# Substitutions in a minibinder against a bacterial monooxygenase

The starting design was an 83-residue minibinder with no reliably defined position on its target, a bacterial monooxygenase. All structures and effects on binding were computed, not measured.

Target sequence: MTTERVFMTDAVEYDAVGPIMRSGDIADAVIDAVAEDNPGRDVYVTDRGDYLHIHTLMDCRLTRASLERNLGRSYDLSMLEIEMPSFAGRMQTSDKEYRWYLKS

Starting binder sequence: QSLSKEERREYIFEMVDDSLIFMKLNLRRYLEEKARGEVDEETEEQFRRAALRVKEGLIRLLRENGLEERIEEVENNMRWILQ

Computed backbone of the complex, before any changes:
């Protein structure tokens, strides 16, 4: 599984999906968790200072299990509402997973 | 990260701009899917609730940083989330 990141600073990508997160420990763990939860997809991270855009193309999963592993502690996914002021794509939520996607 | 007040203002405005663009694209796609009968009630409620959360988050962010001049723009651009 790859942990590569690609920064894209100037372009709106039609197919980009995923959260816009406050910078910090949660967002850093989300980057790693998204890389683990979306094998075979490049993860794009755009640094806007206090905020990061973390996204893949067309389909971006973030599981509770991967996020907790990368944080090193328990974390209720509903707390992402505090850390994620915005997102790209359609958002589907549950207690075990958040997903941002576009219908194909 | 220690940002100057002016750097923070610029980054917040860029984030607000990006969020408004994404919400417009998301709304357009949602309406197309809804017109095709592809949106059930749960999906519609989740979409509306999530969009309202983004609007309120952007407004709170602008207030916290003394950038109230853009609040009306956010409200106008996201008026479509009427209850």
């Amino acid at each position: 599984m790859t942990t590569e990141r690609v920064f894209m600073t100037d372009a709106v990508e039609y197919d980009a999906v995923g959260p816009i997160m406050r910078s910090g420990d949660i967002a850093d763990a989300v980057i790693d968790a998204v890389a683990e939860d979306n094998p075979g997809r490049d993860v794009y991270v755009t640094d806007r200072g206090d905020y990061l855009h973390i996204h893949t193309l067309m389909d971006c999963r973030l599981t509770r299990a991967s996020l907790e592993r990368n944080l090193g502690r328990s974390y209720d996914l509903s707390m992402l509402e505090i850390e994620m002021p915005s997102f790209a794509g359609r958002m589907q939520t549950s207690d075990k997973e958040y997903r941002w996607y576009l219908k194909s | 990260q220690s940002l100057s007040k002016e750097e923070r203002r610029e980054y917040i405005f860029e984030m607000v701009d990006d969020s408004l663009i994404f919400m417009k694209l998301n709304l357009r796609r949602y309406l197309e899917e809804k017109a095709r009968g592809e949106v059930d009630e749960e999906t519609e409620e989740q979409f509306r609730r999530a969009a309202l959360r983004v609007k309120e988050g952007l407004i709170r962010l602008l207030r916290e940083n003394g950038l109230e001049e853009r609040i009306e723009e956010v409200e106008n651009n996201m008026r479509w989330i009427l209850q």

## 1. R53I

R53I, in binder helix 2, was expected to enhance affinity greatly over the starting design. The binder now adopted a defined pose, with Ile53 against target Glu81 and Met91. A compact hydrophobic side chain probably suited the methionine surface better than a long, charged arginine. This variant became the current lead.

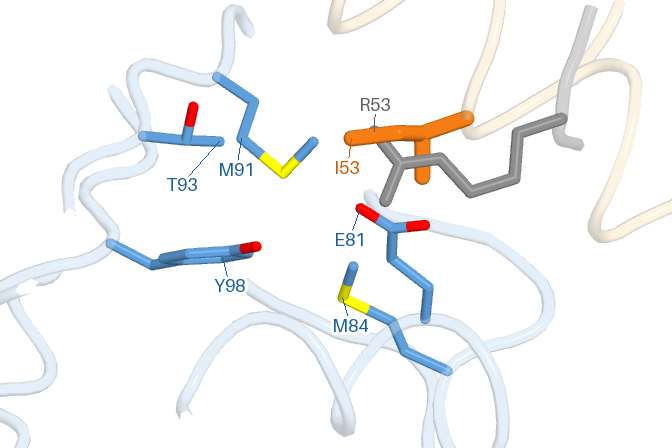
R53I, with the old side chain in gray, the new one in orange, and target Glu81, Met84, Met91, Thr93 and Tyr98 in blue. Here and below, any dashes link polar atoms that lie close in one sampled model; the text follows the consensus of the predictions, so the two can differ.

## 2. Q46A

Q46A, in helix 2, was predicted to reduce affinity sharply relative to the current lead. Binder Gln46 had rested against target Gln92 and hydrogen-bonded to Thr93, including its backbone. Alanine cannot make those side-chain bonds, and the pose became uncertain, suggesting that the glutamine anchored the helix. Gln46 was kept.

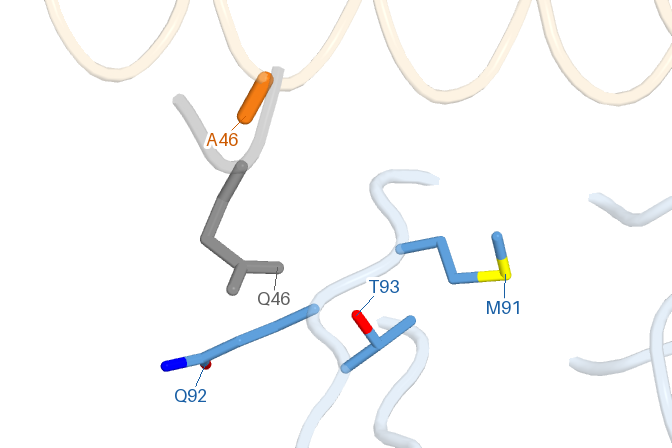
Q46A beside target Met91, Gln92 and Thr93.

## 3. R29D

In helix 1, R29D was expected to enhance affinity. Binder Arg29 had only grazed target Leu102, and Asp29 made similarly slight contact with target Arg90. Removing a positive charge near target Arg90 and Lys103 may have eased repulsion.

Elsewhere, binder Ile12 and Glu64 gained contacts with target Tyr51, and binder Arg49 with target Tyr98, while binder Glu14 and Met15 lost contacts with target Arg48 and Pro85, respectively. R53I/R29D became the current lead.

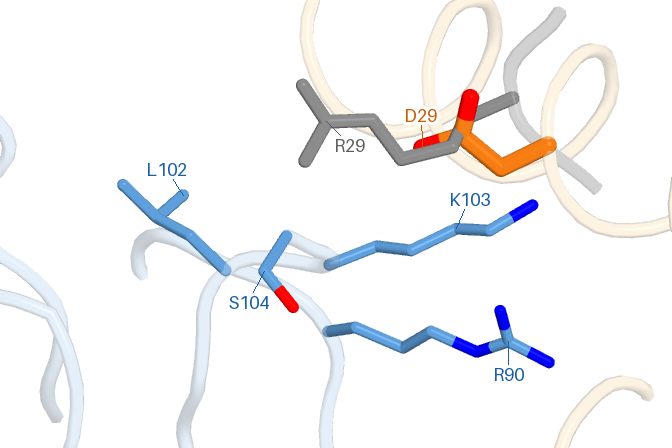
R29D near target Arg90, Leu102, Lys103 and Ser104.

## 4. Q46A

Repeated in the R53I/R29D background, Q46A was expected to reduce affinity greatly. Binder Gln46 had lain against target Gln92 and Thr93 and hydrogen-bonded to the latter, whereas Ala46 only brushed target Met91. This supported a need for glutamine's reach and polar amide, and the substitution was dropped.

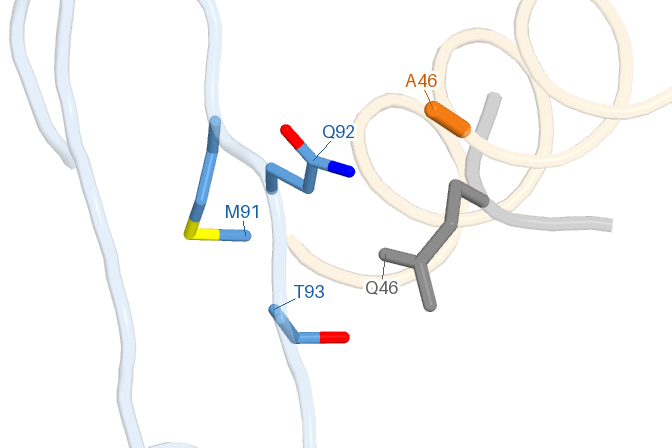
Q46A with target Met91, Gln92 and Thr93.

## 5. Y11I

Y11I, in helix 1, left predicted affinity about the same. Binder Tyr11 had contacted target Arg48, Tyr51 and His53, with a hydrogen bond to His53, while isoleucine retained only the Arg48 contact. Binder Ile12 and Glu64 also lost contacts with target Tyr51. A regained salt bridge between binder Glu14 and target Arg48 may have compensated. The current lead stood.

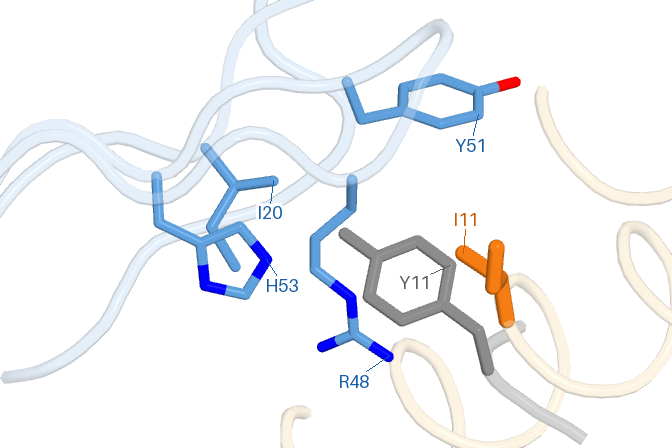
Y11I among target Ile20, Arg48, Tyr51 and His53.

## 6. S19H

The helix 1 substitution S19H was expected to reduce affinity substantially. Histidine preserved the serine's hydrogen bond to target Ser86, pressed against Ser86 and Phe87, and bonded to the Phe87 backbone. However, binder Arg49 lost its hydrogen bond to target Tyr98. Despite its added contacts, the ring may have been too bulky here, and it was not retained.

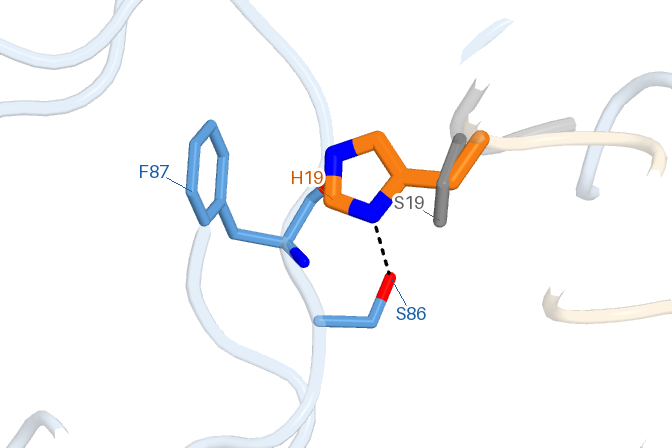
S19H next to target Ser86 and Phe87.

## 7. G57V

With G57V in helix 2, predicted affinity fell steeply. Valine lay against target Pro85, which glycine had only skimmed, but binder Ile12, Glu64 and Asn65 all lost contacts with target Tyr51. The branched side chain plausibly acted as a wedge between closely fitting surfaces. Glycine stayed in the current lead.

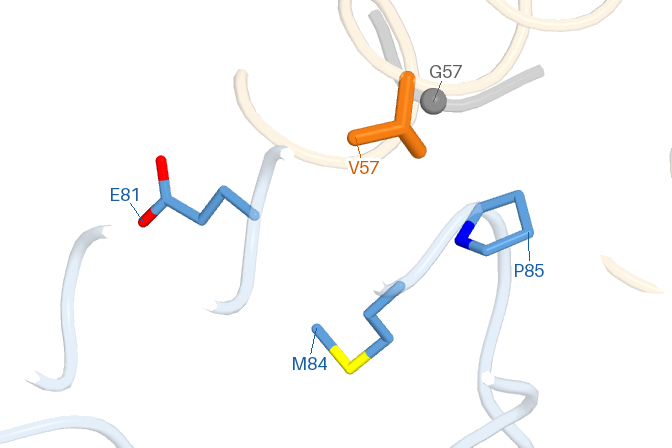
G57V facing target Glu81, Met84 and Pro85.

## 8. S19F

S19F was expected to reduce affinity greatly. Phenylalanine could not reproduce the serine's hydrogen bond to target Ser86 and scarcely met that residue. Binder Glu14, Met15 and Phe22 gained contacts, but binder Asn26 and Arg60 lost hydrogen bonds to the target backbone, and binder Ile12 parted from target Tyr51. As with histidine, a large ring appeared to disturb the surrounding fit. Serine was kept.

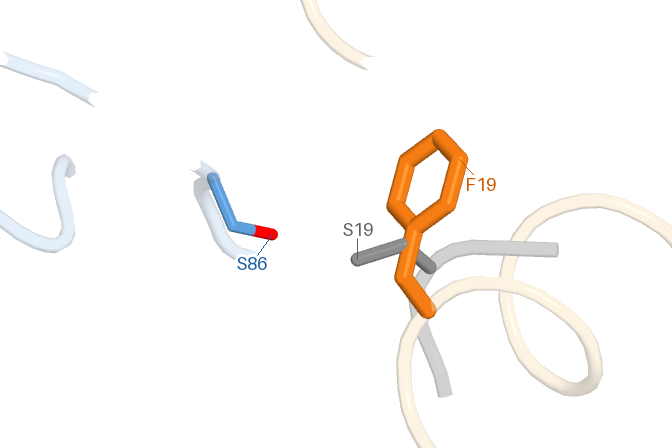
S19F beside target Ser86.

## 9. Y11F

Y11F was predicted to reduce affinity and was set aside. Without the hydroxyl, the ring still met target Arg48 and Tyr51 but lost both packing and hydrogen bonding with target His53. Binder Ile12 also lost contact with target Tyr51. Because Y11I had given up these contacts at no clear cost, their loss alone did not explain the result.

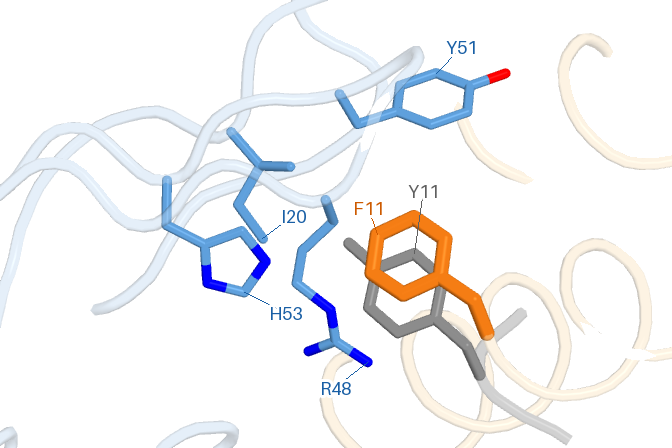
Y11F with target Ile20, Arg48, Tyr51 and His53.

## 10. E33L

For E33L, in helix 1, a large reduction in affinity was expected. Binder Glu33 had formed salt bridges with target Arg90 and Lys103, whereas leucine made only glancing contact with Arg90. A new contact between binder Phe22 and target Gly89 apparently could not replace charge pairing at this basic patch. Glutamate was retained.

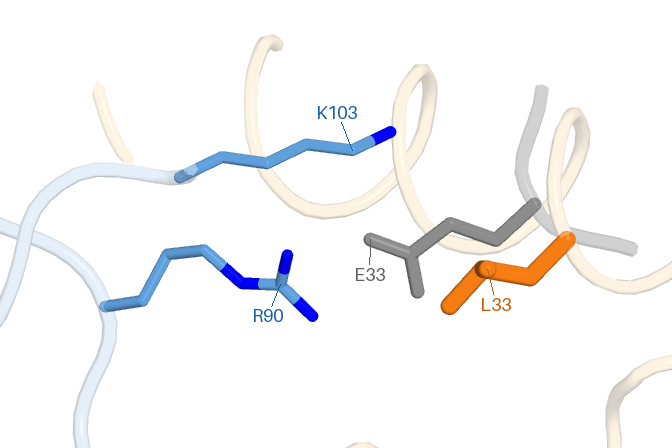
E33L near target Arg90 and Lys103.

## 11. L27R

L27R, in helix 1, was expected to leave affinity essentially unchanged. Neither side chain engaged the target consistently, which probably explained the tolerance for such different chemistry. Binder Met15 gained contact with target Pro85, but the variant did not replace the current lead.

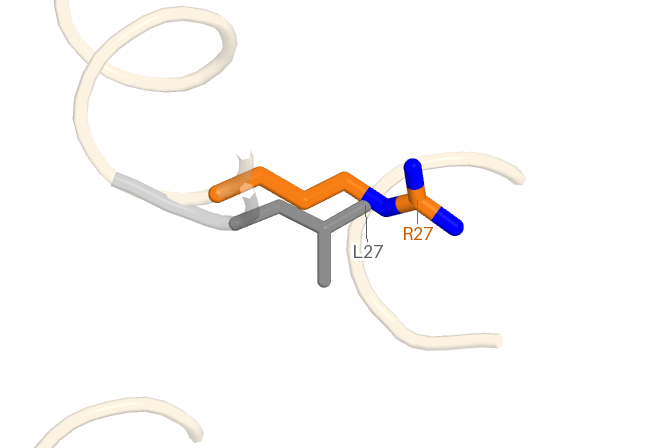
L27R, with no target residue close enough to be drawn.

## 12. F22N

F22N, also in helix 1, was expected to enhance affinity. Binder Phe22 had leaned on target Val12 and Ala88. Asparagine instead sat against target Ala88 and Gly89 and hydrogen-bonded to the backbone of Phe87 and Gly89, while binder Met23 gained contact with target Phe87. An amide can both donate and accept hydrogen bonds, which likely suited this exposed stretch of backbone better than an aromatic ring did. R53I/R29D/F22N became the current lead.

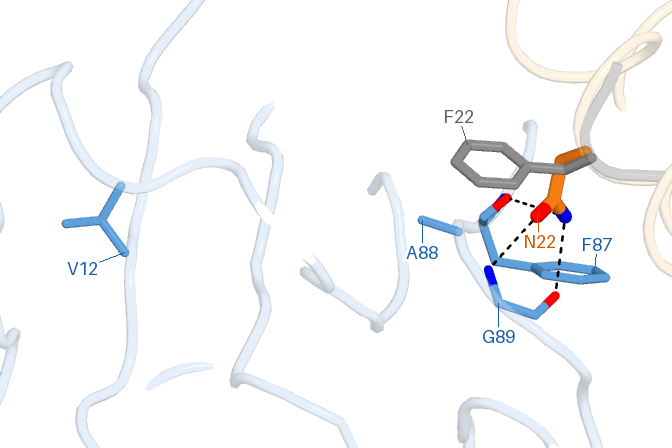
F22N alongside target Val12, Phe87, Ala88 and Gly89.

## 13. S19N

S19N lowered predicted affinity and was not carried forward. Asparagine kept the hydrogen bond to target Ser86 and added packing there, but binder Asn22 lost its bond to the backbone of target Phe87. The penalty was milder than those of histidine and phenylalanine in the earlier lead, consistent with limited room at this position.

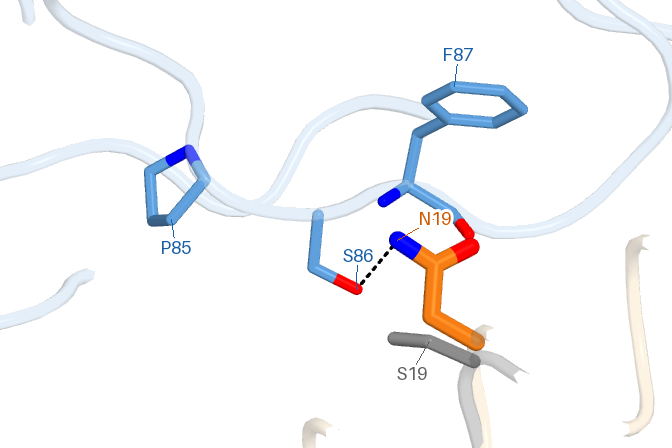
S19N next to target Pro85, Ser86 and Phe87.

## 14. D29T

D29T had little effect on expected affinity. Threonine, like aspartate, rested against target Lys103, although binder Asn22 lost its bond to the backbone of target Phe87. Since a neutral residue served about equally well, the benefit of R29D probably came more from removing arginine than from adding negative charge. Aspartate remained in the current lead.

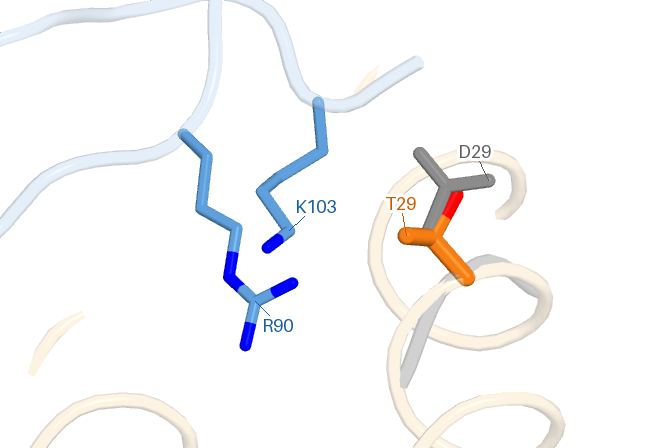
D29T beside target Arg90 and Lys103.

## 15. L61F

L61F, in helix 2, was predicted to bind about as well as the current lead. Phenylalanine kept the leucine's contacts with target Tyr51 and Pro85 and also reached Asp50. Binder Tyr11 traded its contacts with target His53 for a bond from its own backbone to target Tyr51, and binder Glu14 and Met15 gained contacts. These changes may have balanced out, and leucine was kept.

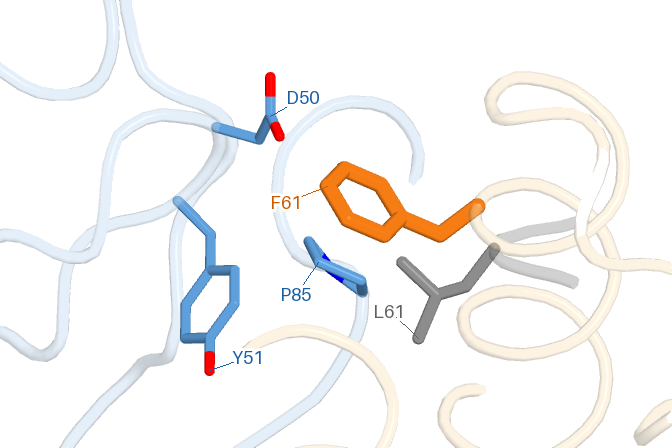
L61F among target Asp50, Tyr51 and Pro85.

## 16. R8H

With R8H in helix 1, no appreciable change in affinity was expected. The salt bridge from binder Arg8 to target Asp50 gave way to a marginal contact, while binder Arg60 no longer lay close to the like-charged target Arg22. The bridge either contributed little or its loss was offset by reduced repulsion. The substitution was not adopted.

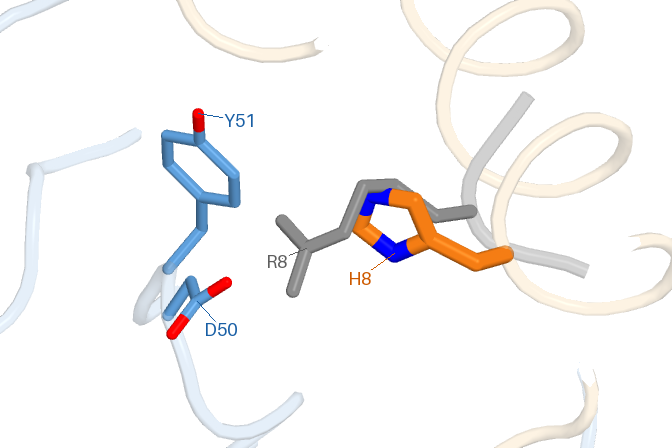
R8H near target Asp50 and Tyr51.

## 17. A50L

A50L, in helix 2, was expected to reduce affinity severely. Binder Ala50 had fitted against target Met91, and leucine additionally reached target Phe87. However, binder Ser19 lost its hydrogen bond to target Ser86, and binder Asn22 lost contacts with target Phe87 and Ala88. The extra bulk may have pushed helix 1 away from the target strand, and alanine was retained.

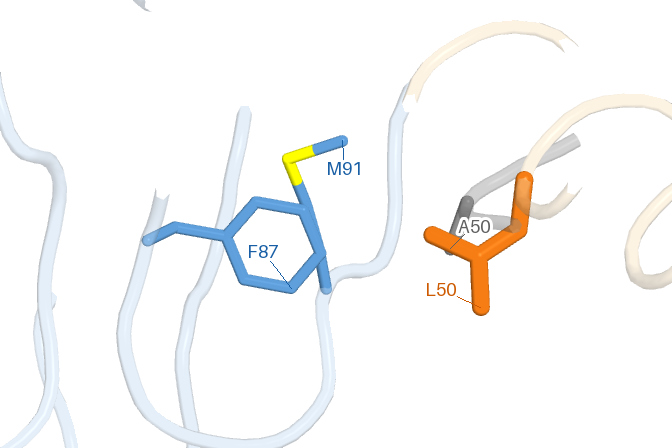
A50L facing target Phe87 and Met91.

## The final design

The best variant was R53I/R29D/F22N, which had a confidently modelled interface and was expected to bind far more strongly than the starting design.

Final binder sequence: QSLSKEERREYIFEMVDDSLINMKLNLRDYLEEKARGEVDEETEEQFRRAALIVKEGLIRLLRENGLEERIEEVENNMRWILQ

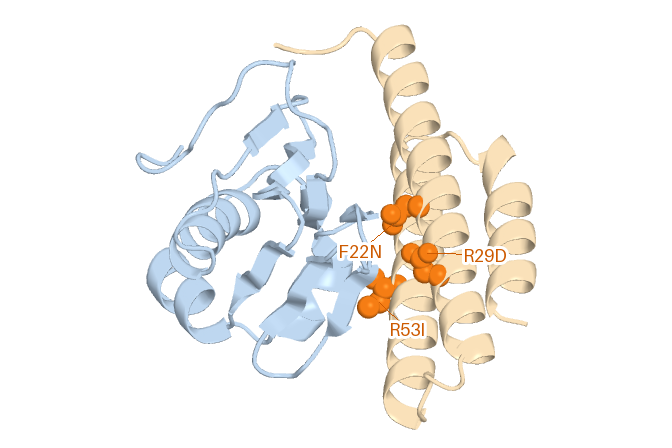
The final complex, with the target in pale blue, the binder in pale orange, and the side chains introduced by R53I/R29D/F22N as orange spheres.

## What the target wants from a binder

The predictions favored two helices fitted closely along the target surface from Pro85 to Thr93. On the binder, this meant hydrophobic Ile53 against target Met91, and amides at Asn22 and Gln46 to hydrogen-bond with the target backbone. Near target Arg90 and Lys103, they favored acidic Glu33 on the binder, with aspartate or threonine rather than arginine at position 29. At binder position 11, tyrosine and isoleucine both fared better than phenylalanine, while positions 8, 27 and 61 each tolerated the one substitution tried.

The clearest things to avoid were removing the polar groups of binder Glu33 or Gln46 and enlarging binder Ser19, Ala50 or Gly57. Larger side chains at those three small residues often added local contacts, but each cost hydrogen bonds elsewhere and reduced predicted affinity.